# CENP-V/GFA domain-containing protein: which antibody changes help, and why

Target, the CENP-V/GFA domain-containing protein from Aspergillaceae: MSFFPTPTSERSTHQGSCHCGAVRFHFSLSPPLSEYPVVNCNCSICSKNGYLLVYPSLKDFTLESGDETIRTHQFGRHQAKHEFCGTCGSSCFIRLVGEDAPSIVAVNVRLLEECDLDKLNYKKVDGRSF

Starting antibody, heavy and light variable domains: VH: DVQLQESGPSLVKPSQTLSLTCSVTGDIKNIFGLSWIRKFPGNRLEYMGYVEFFGGSLYNPSLKSRISITRDTSKNQYYLDLNSVTTEDTATYYCANMSFGYWGQGTLVTVSA VL: DIVLTQSPATLSVTPGNSVSLSCRASQSVGKFLHWYQQKSHESPRLLIKYTKSRDSGIPSRFSGSGSGTDFTLSINSVETEDFGMYFCQQEGYTPPTFGGGTKLEIK

Predicted complex (target, then binder):
């Protein structure tokens, strides 16, 4: 099992922002979001931050603005940076730390523009069993 | 691309610990974590568990009291330990990254007195 | 655990004919159903991911369909290299589970 799917022949493009608009970004996904296994994990950090996660490749992700506004939370082995908007508190991204880390970024789809969250396909992960 | 190779003993006595190694070579940046799967005589496949980049593991509840899956990041190696084996643990053991369809060749482990 | 029931257990076919293999889940797994091929003395080979998406290098004669609890792998114009075992596998729920397999053999 893995948290992120492998690409298919199809892609979709998405834009998003935090509530106040200071953090703006876009990315593309394969498989497209309509077919993507969006991760819904019940662990503490995921529940508290309201994460619904997709994992674009870093080469397919662009932070358009708000780098200076983003703040970070780390814990445990400090291998993941939980990024949120320092102005409005929106939970935005998870970035991986280390030379051996996969070249992906986790994106909270709650921040996407023009996205009907009720129509997405959720993969439920029991993170409390970890 | 990525190659996976299982290694370890082919014969283990009942009550002992089965220990296997999966060695990963190639473009490892696509390897977020690794699973162990086994195939019993009669072609039944069982997912055993997974260890991820952060070191967290997920185990099949049927094995949870006996299994440990770990990673040595410096060696690009993954390990399976299965304690207190019985003849019912005789199977071909695979390591795999199932998201990308990478599987090792498999190694037959026989549990016999 | 989600039980995947594959039918038929064995399917005999003459090369050139088309076949369909069935996989039924004990409860809905959405679209998170994959198909593997395993030939004698080989490792499983990923064929179809997420119900219908062929993995890289898989011939177009393989196709997948279905959703929820009912899934089908179709092979148009079976070739001699296609004989072997076929397994479905779900990842909609933990732990992932496999079907019991369908053996595709020469008639």
């Amino acid at each position: 099992m893995s948290f992120f799917p492998t690409p298919t022949s199809e892609r979709s493009t998405h834009q998003g922002s935090c509530h106040c608009g200071a953090v703006r970004f876009h990315f593309s996904l394969s498989p497209p979001l309509s077919e993507y296994p969006v991760v819904n994990c019940n662990c503490s950090i995921c529940s508290k931050n309201g994460y619904l996660l997709v994992y674009p490749s870093l080469k397919d992700f662009t932070l358009e603005s708000g780098d200076e506004t983003i703040r970070t939370h780390q814990f445990g082995r400090h291998q993941a940076k939980h990024e949120f908007c320092g102005t409005c508190g929106s939970s935005c991204f998870i970035r991986l730390v280390g030379e051996d880390a996969p070249s992906i970024v986790a994106v909270n789809v709650r921040l996407l523009e023009e996205c009907d969250l009720d129509k997405l396909n959720y993969k439920k992960v029991d993170g409390r069993s970890f | 691309d990525v190659q996976l190779q299982e290694s370890g003993p082919s014969l283990v006595k009942p009550s002992q610990t089965l220990s296997l190694t999966c060695s990963v070579t190639g473009d490892i940046k696509n390897i977020f974590g690794l699973s162990w799967i086994r195939k019993f005589p009669g072609n039944r496949l069982e997912y055993m568990g997974y260890v991820e980049f952060f070191g967290g593991s997920l185990y099949n509840p049927s094995l949870k009291s006996r299994i440990s899956i770990t990673r040595d990041t410096s060696k690009n190696q993954y390990y399976l330990d299965l304690n207190s084996v019985t003849t019912e643990d005789t199977a071909t053991y695979y390591c795999a990254n199932m998201s990308f369809g990478y599987w090792g060749q498999g190694t037959l482990v026989t549990v016999s007195a | 655990d989600i039980v995947l029931t594959q039918s038929p257990a064995t399917l005999s076919v003459t090369p050139g004919n088309s076949v369909s293999l069935s996989c039924r889940a004990s409860q809905s797994v959405g679209k998170f159903l994959h198909w593997y091929q395993q030939k004698s003395h080989e490792s499983p080979r990923l064929l179809i991911k997420y119900t219908k998406s062929r993995d890289s290098g898989i011939p177009s004669r393989f196709s997948g369909s279905g959703s929820g609890t009912d899934f089908t792998l179709s092979i148009n114009s079976v070739e001699t290299e296609d004989f072997g075992m076929y397994f479905c596998q779900q990842e909609g729920y933990t732990p992932p589970t496999f079907g019991g397999g369908t053996k595709l053999e020469i008639k």

Every structure here is a computer prediction, and the verdicts on binding are read from those predicted interfaces, not from any experiment. Residues are numbered sequentially along each chain.

## Heavy Phe53Arg with light Lys49His

The first template was the starting antibody. This design changed heavy Phe53, in CDR-H2, to Arg and light Lys49, a framework residue beside CDR-L2, to His. The model could not place the template reliably on the target, so neither old residue can be given contacts.

The two changes yielded a binder predicted to grip the target less firmly than the template, which stayed as it was. The new pose was just as uncertain, so the contacts offer no explanation. All one can say is that an aromatic ring became a charged chain on one side, and a flexible lysine became a smaller ring on the other.

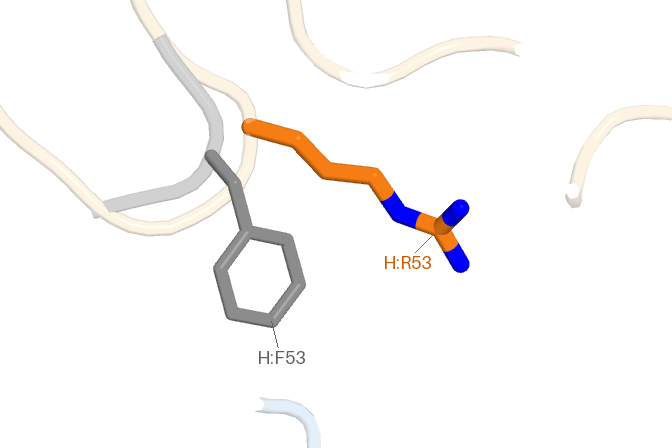
Close-up of heavy Phe53Arg, the old binder laid onto the new pose, with the old side chain in gray and the new one in orange; no target residue, which would be blue, is close enough to be drawn. Throughout, dashed lines are the polar contacts of just the one model drawn; the text follows the consensus of the predictions, so the two can differ.

## Light Lys52Pro, Ser53Thr and Glu91Trp

Here the changes were all in the light chain: Lys52 to Pro and Ser53 to Thr in CDR-L2, and Glu91 to Trp in CDR-L3. The template's pose was still too uncertain to say what the old residues touched.

Following these changes, the binder was predicted to bind the target more weakly, and the template was kept. No dependable contacts appeared. Two charged side chains were lost at once, which may have mattered, but the pose cannot confirm it.

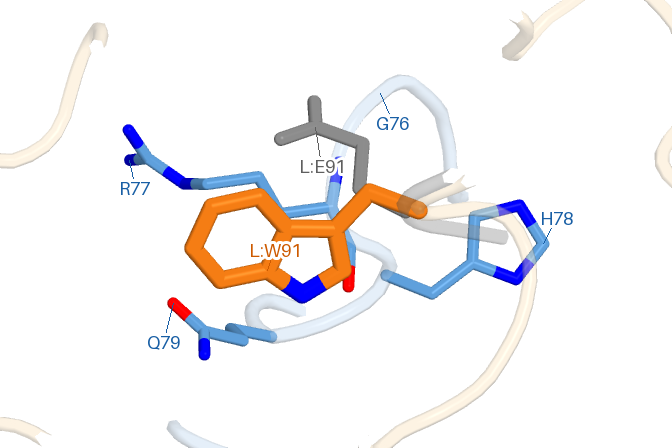
Close-up of light Glu91Trp, the old binder laid onto the new pose, with target residues Gly76, Arg77, His78 and Gln79.

## Heavy Phe32Trp and Phe53Tyr with light Pro96Gln

This design enlarged one aromatic residue, heavy Phe32 in CDR-H1, to Trp, added a hydroxyl to another by turning heavy Phe53 into Tyr, and replaced light Pro96 in CDR-L3 with Gln. The old contacts were again unknown.

The binder was altered by all three changes, and its predicted grip on the target was thereby loosened. The template carried on without them. With no reliable pose before or after, the result can't be assigned to any one of the three.

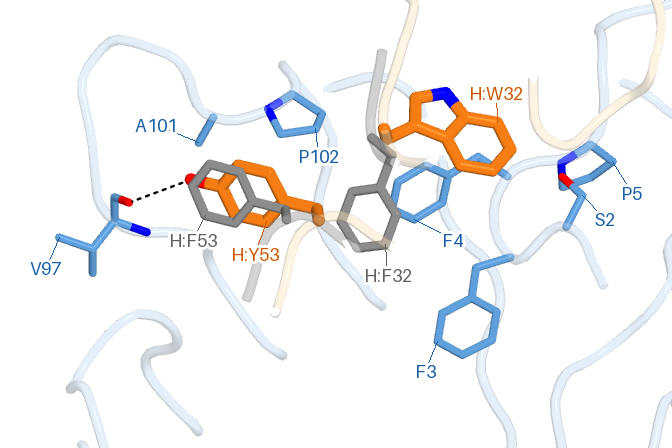
Close-up of heavy Phe32Trp and Phe53Tyr, with target residues Ser2, Phe3, Phe4, Pro5, Val97, Ala101 and Pro102.

## Light Glu91Asp and Thr94Ser

Both changes were small trims in CDR-L3: Glu91 to Asp keeps the negative charge on a shorter chain, and Thr94 to Ser drops a methyl group. What Glu91 and Thr94 touched was not known at this stage.

In comparison to the template, the binder carrying this pair showed a predicted loss of affinity for the target, so neither change was kept. The pose remained unreliable, and the contacts leave the result unexplained.

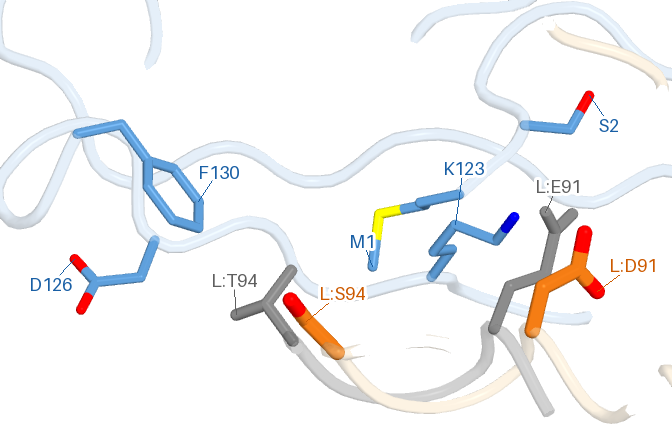
Close-up of light Glu91Asp and Thr94Ser, with target residues Met1, Ser2, Lys123, Asp126 and Phe130.

## Light Lys52Arg and Ser53His

This design returned to CDR-L2. Lys52 became Arg, keeping its positive charge, and the small Ser53 became His. As before, the old residues had no dependable contacts.

The pair yielded a binder predicted to grip the target more firmly than the template, and both changes were carried forward. The model now settled on a clear pose. Arg52 formed salt bridges with the target's Glu10 and Glu35, while His53 rested against Thr8 and hydrogen-bonded to Glu35. A likely reason is that this acidic patch suits a positive side chain with a polar ring beside it, though the two changes were never separated.

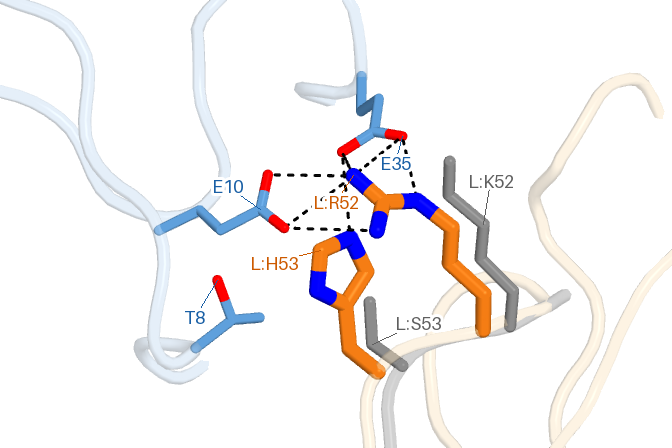
Close-up of light Ser53His and Lys52Arg, with target residues Thr8, Glu10 and Glu35.

## Heavy Phe54Val and Leu58Ile

Both changes were in CDR-H2. In the new template, heavy Phe54 lay against the target's Gln79 and Leu96, and its backbone hydrogen-bonded to Arg77. Heavy Leu58 sat against Phe130.

Following these changes, the binder was predicted to bind about as strongly as before, and the template was retained. Val54 kept only a slight contact with Gln79, whereas Ile58 held its place on Phe130. Heavy Glu52 also came to rest against Phe3, which may have offset some of what the smaller Val54 gave up.

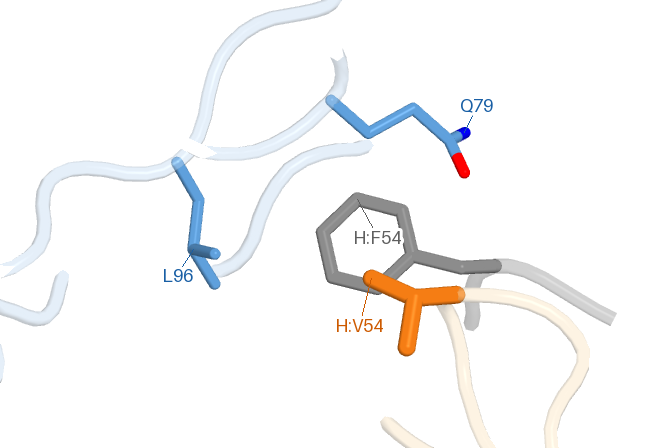
Close-up of heavy Phe54Val, with target residues Gln79 and Leu96.

## Heavy Asn30Tyr and Phe54Glu

Heavy Asn30, in CDR-H1, had no lasting contact with the target. Heavy Phe54 had its backbone bond to Arg77 and its packing against Gln79 and Leu96.

The binder was altered by both changes, and its grip on the target was predicted to loosen. The template stayed. Tyr30 found nothing steady to touch. Glu54 kept the backbone bond and the contact with Gln79 but lost Leu96, and light Lys49 swapped its hydrogen bond to Thr6 for simple packing. Probably an acid is a poor substitute for an aromatic ring beside a leucine.

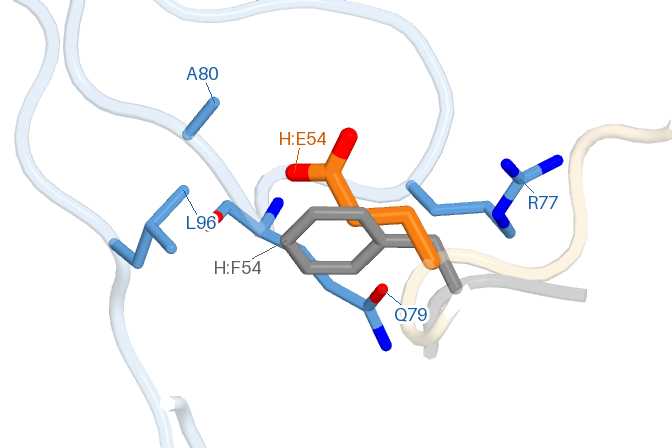
Close-up of heavy Phe54Glu, with target residues Arg77, Gln79, Ala80 and Leu96.

## Light Glu91Asp, Tyr93Thr and Thr94Glu

Three CDR-L3 residues changed here. Glu91 had a salt bridge with the target's Lys123, Tyr93 had no steady contact, and Thr94 only grazed Met1.

In comparison to the template, the binder carrying these changes showed a predicted gain in affinity, and all three were carried forward. The local contacts looked modest: Asp91 came lightly near Met1, Ser2 and Lys123, Glu94 lightly met Lys124, and Thr93 touched nothing steadily. Heavy Phe54 also reached Ala80. A second acid near two lysines may help through charge, but the contacts explain the gain only in part.

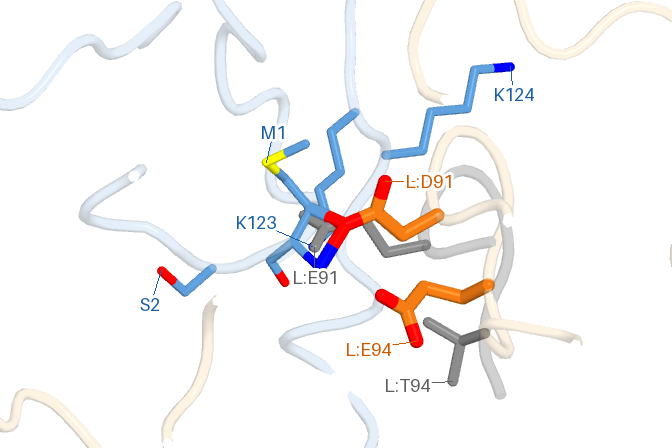
Close-up of light Glu91Asp and Thr94Glu, with target residues Met1, Ser2, Lys123 and Lys124.

## Heavy Phe32Val with light Tyr50Ala

Heavy Phe32, in CDR-H1, packed against the target's Phe3 and Pro102. Light Tyr50, in CDR-L2, lay among three prolines: Pro5, Pro31 and Pro37.

This pair yielded a binder predicted to grip the target less firmly than the template, which was left unchanged. Val32 still packed, now against Phe4 and Pro102, but Ala50 had no steady contact at all. The likelier cause is the loss of the tyrosine ring from the prolines, although the design does not isolate it.

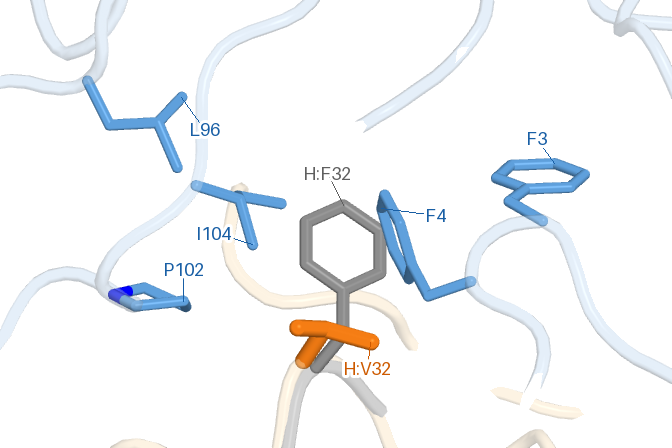
Close-up of heavy Phe32Val, with target residues Phe3, Phe4, Leu96, Pro102 and Ile104.

## Heavy Phe53Trp with light Lys31Asn

Heavy Phe53, in CDR-H2, packed against Asp100, Ala101 and Pro102. Light Lys31, in CDR-L1, formed a salt bridge with the target's Glu35.

Following these changes, the binder was predicted to bind about as strongly as before, so the template did not change. Trp53 spread over Gln79, Leu96, Ala101 and Pro102, while its neighbor Phe54 lost Ala80 and Leu96. Asn31 hydrogen-bonded to the backbone of Glu35 in place of the salt bridge. The larger ring seems to have gained surface largely at its neighbor's expense.

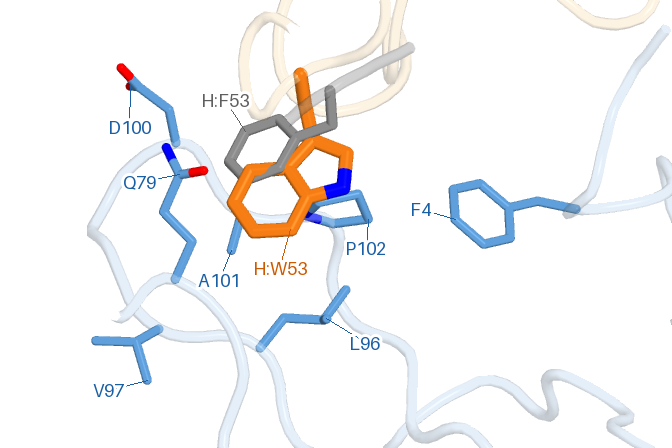
Close-up of heavy Phe53Trp, with target residues Phe4, Gln79, Leu96, Val97, Asp100, Ala101 and Pro102.

## Heavy Phe32Tyr and Ser99Leu

Heavy Phe32 again started out against Phe3 and Pro102. Heavy Ser99, in CDR-H3, made only light contact with Ser2 and Thr6.

The binder was altered by both changes, yet its predicted grip on the target was kept about as it was, and the template stood. Tyr32 packed against Phe4 and Pro102. Leu99 gained a good deal, packing against Ser2, Phe4, Pro5 and Thr6 with a backbone hydrogen bond to Thr6. Heavy Tyr47 and Phe100 picked up Met1 and Thr6, but heavy Tyr50 lost Phe130, which may have canceled part of the benefit.

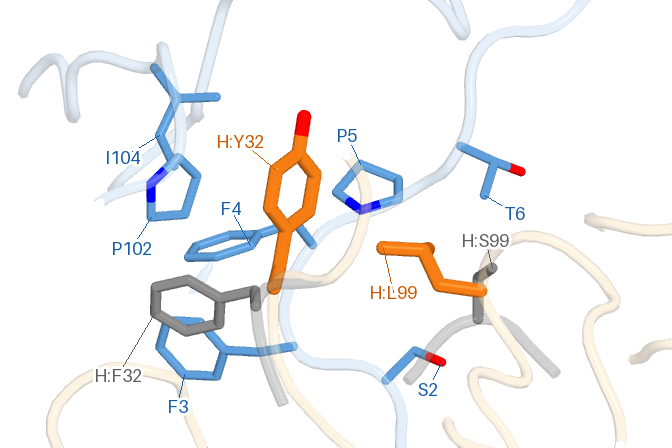
Close-up of heavy Phe32Tyr and Ser99Leu, with target residues Ser2, Phe3, Phe4, Pro5, Thr6, Pro102 and Ile104.

## Heavy Phe54Asn and Ser57Thr

Both changes were in CDR-H2. Heavy Phe54 packed against Gln79, Ala80 and Leu96, and heavy Ser57 lightly touched Ser129 and Phe130.

In comparison to the template, the binder carrying this pair showed a predicted loss of affinity, and neither change was kept. Asn54 managed only a faint contact with Arg77, Thr57 stayed lightly on Phe130, and heavy Tyr50 lost Phe130. A small polar side chain probably cannot replace phenylalanine's apolar contact here.

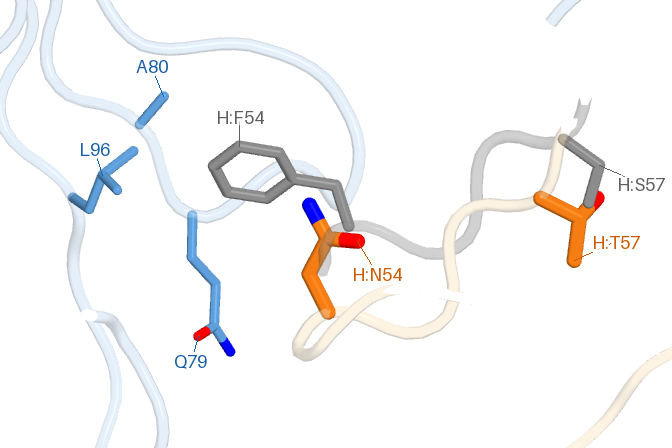
Close-up of heavy Phe54Asn and Ser57Thr, with target residues Gln79, Ala80 and Leu96.

## Light Phe32Leu and Gly92Ala

Light Phe32, in CDR-L1, packed against the target's Tyr36, Pro37 and Asn121. Light Gly92, in CDR-L3, had no steady contact.

This pair yielded a binder predicted to grip the target far more firmly than the template, and both changes were carried forward. Leu32 gave up Tyr36 but met Lys123 along with Pro37 and Asn121. Ala92 formed a backbone-to-backbone hydrogen bond with Lys124, and light Lys31 gained packing on Glu35 and Asn121 plus a backbone bond to Asn121. The smaller Leu32 may have let the loops sit closer, but the two changes cannot be ranked.

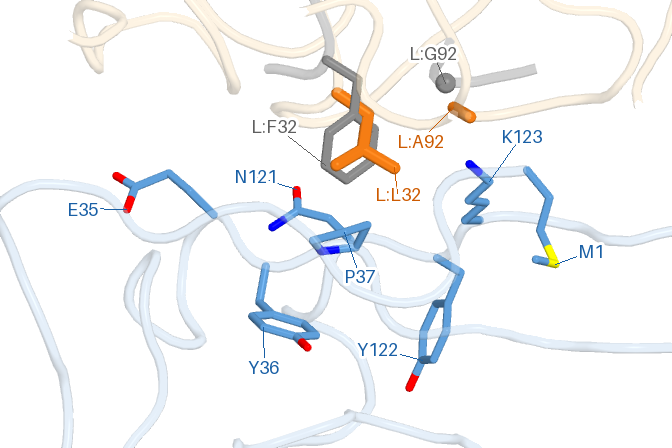
Close-up of light Phe32Leu and Gly92Ala, with target residues Met1, Glu35, Tyr36, Pro37, Asn121, Tyr122 and Lys123.

## Heavy Phe53Ser with light Leu32Phe and Tyr50Glu

Heavy Phe53 packed against Ala101 and Pro102. Light Leu32 touched Pro37, Asn121 and Lys123, and this design turned it back to Phe. Light Tyr50 sat on Pro5, Pro31 and Pro37.

Following these changes, the binder was predicted to bind the target far more weakly, and the template was kept. The model no longer found a reliable pose, so no new contacts can be described. Losing two aromatic rings from apolar surroundings is a plausible cause, but the three changes were made together.

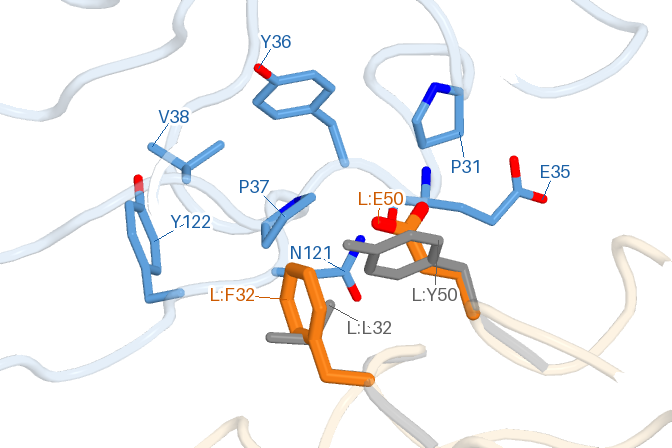
Close-up of light Leu32Phe and Tyr50Glu, the variant laid onto the earlier design's pose, with target residues Pro31, Glu35, Tyr36, Pro37, Val38, Asn121 and Tyr122.

## The best design overall

The best design was the template that gained light Phe32Leu and Gly92Ala, on top of Lys52Arg, Ser53His, Glu91Asp, Tyr93Thr and Thr94Glu. All seven changes are in the light chain, and its predicted binding is far better than the starting antibody's.

Final antibody, heavy and light variable domains: VH: DVQLQESGPSLVKPSQTLSLTCSVTGDIKNIFGLSWIRKFPGNRLEYMGYVEFFGGSLYNPSLKSRISITRDTSKNQYYLDLNSVTTEDTATYYCANMSFGYWGQGTLVTVSA VL: DIVLTQSPATLSVTPGNSVSLSCRASQSVGKLLHWYQQKSHESPRLLIKYTRHRDSGIPSRFSGSGSGTDFTLSINSVETEDFGMYFCQQDATEPPTFGGGTKLEIK

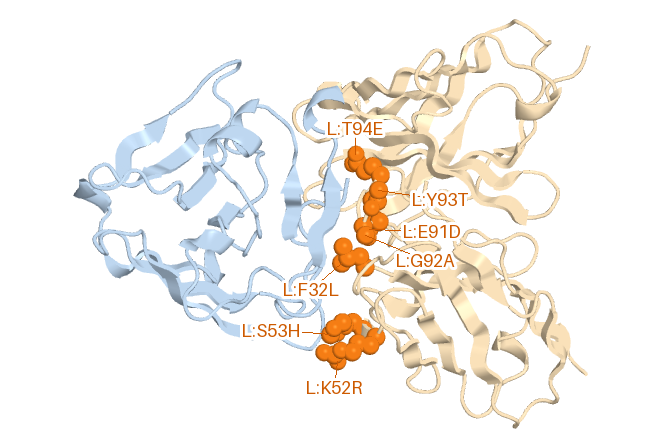
The whole final complex, target in pale blue and binder in pale orange, with the side chains that differ from the start shown as orange spheres.

## What this target wants from a binder

The predictions favor a light chain that matches the target's charges. Positions 52 and 53 face Glu10 and Glu35, where Arg and His did well together. Positions 91 and 94 lie near Lys123, Lys124 and Val125, and acids there fit the best design: Asp91 forms a salt bridge with Lys123, and Glu94 bonds to the backbone of Asp126. Asp91 paired with Ser94 did not help the starting antibody, so the acid at 91 is not enough alone.

Light Tyr50 is best left as an aromatic ring against the prolines; both Ala and Glu came with losses, though always in company. At light 32, Leu with Ala92 is the favored pairing.

In the heavy chain, position 54 wants an apolar side chain for Gln79 and Leu96: Val was tolerated, while the designs with Glu or Asn fell back. Position 53 suits a large aromatic such as Phe or Trp near Ala101 and Pro102, and the designs with Arg, Tyr or Ser there all did worse, again alongside other changes. Phe or Tyr serves at 32, and Leu or Ile at 58, against Phe130.

Above all, avoid placing charged or small polar side chains on the apolar heavy-chain surface, or stripping the ring from light 50.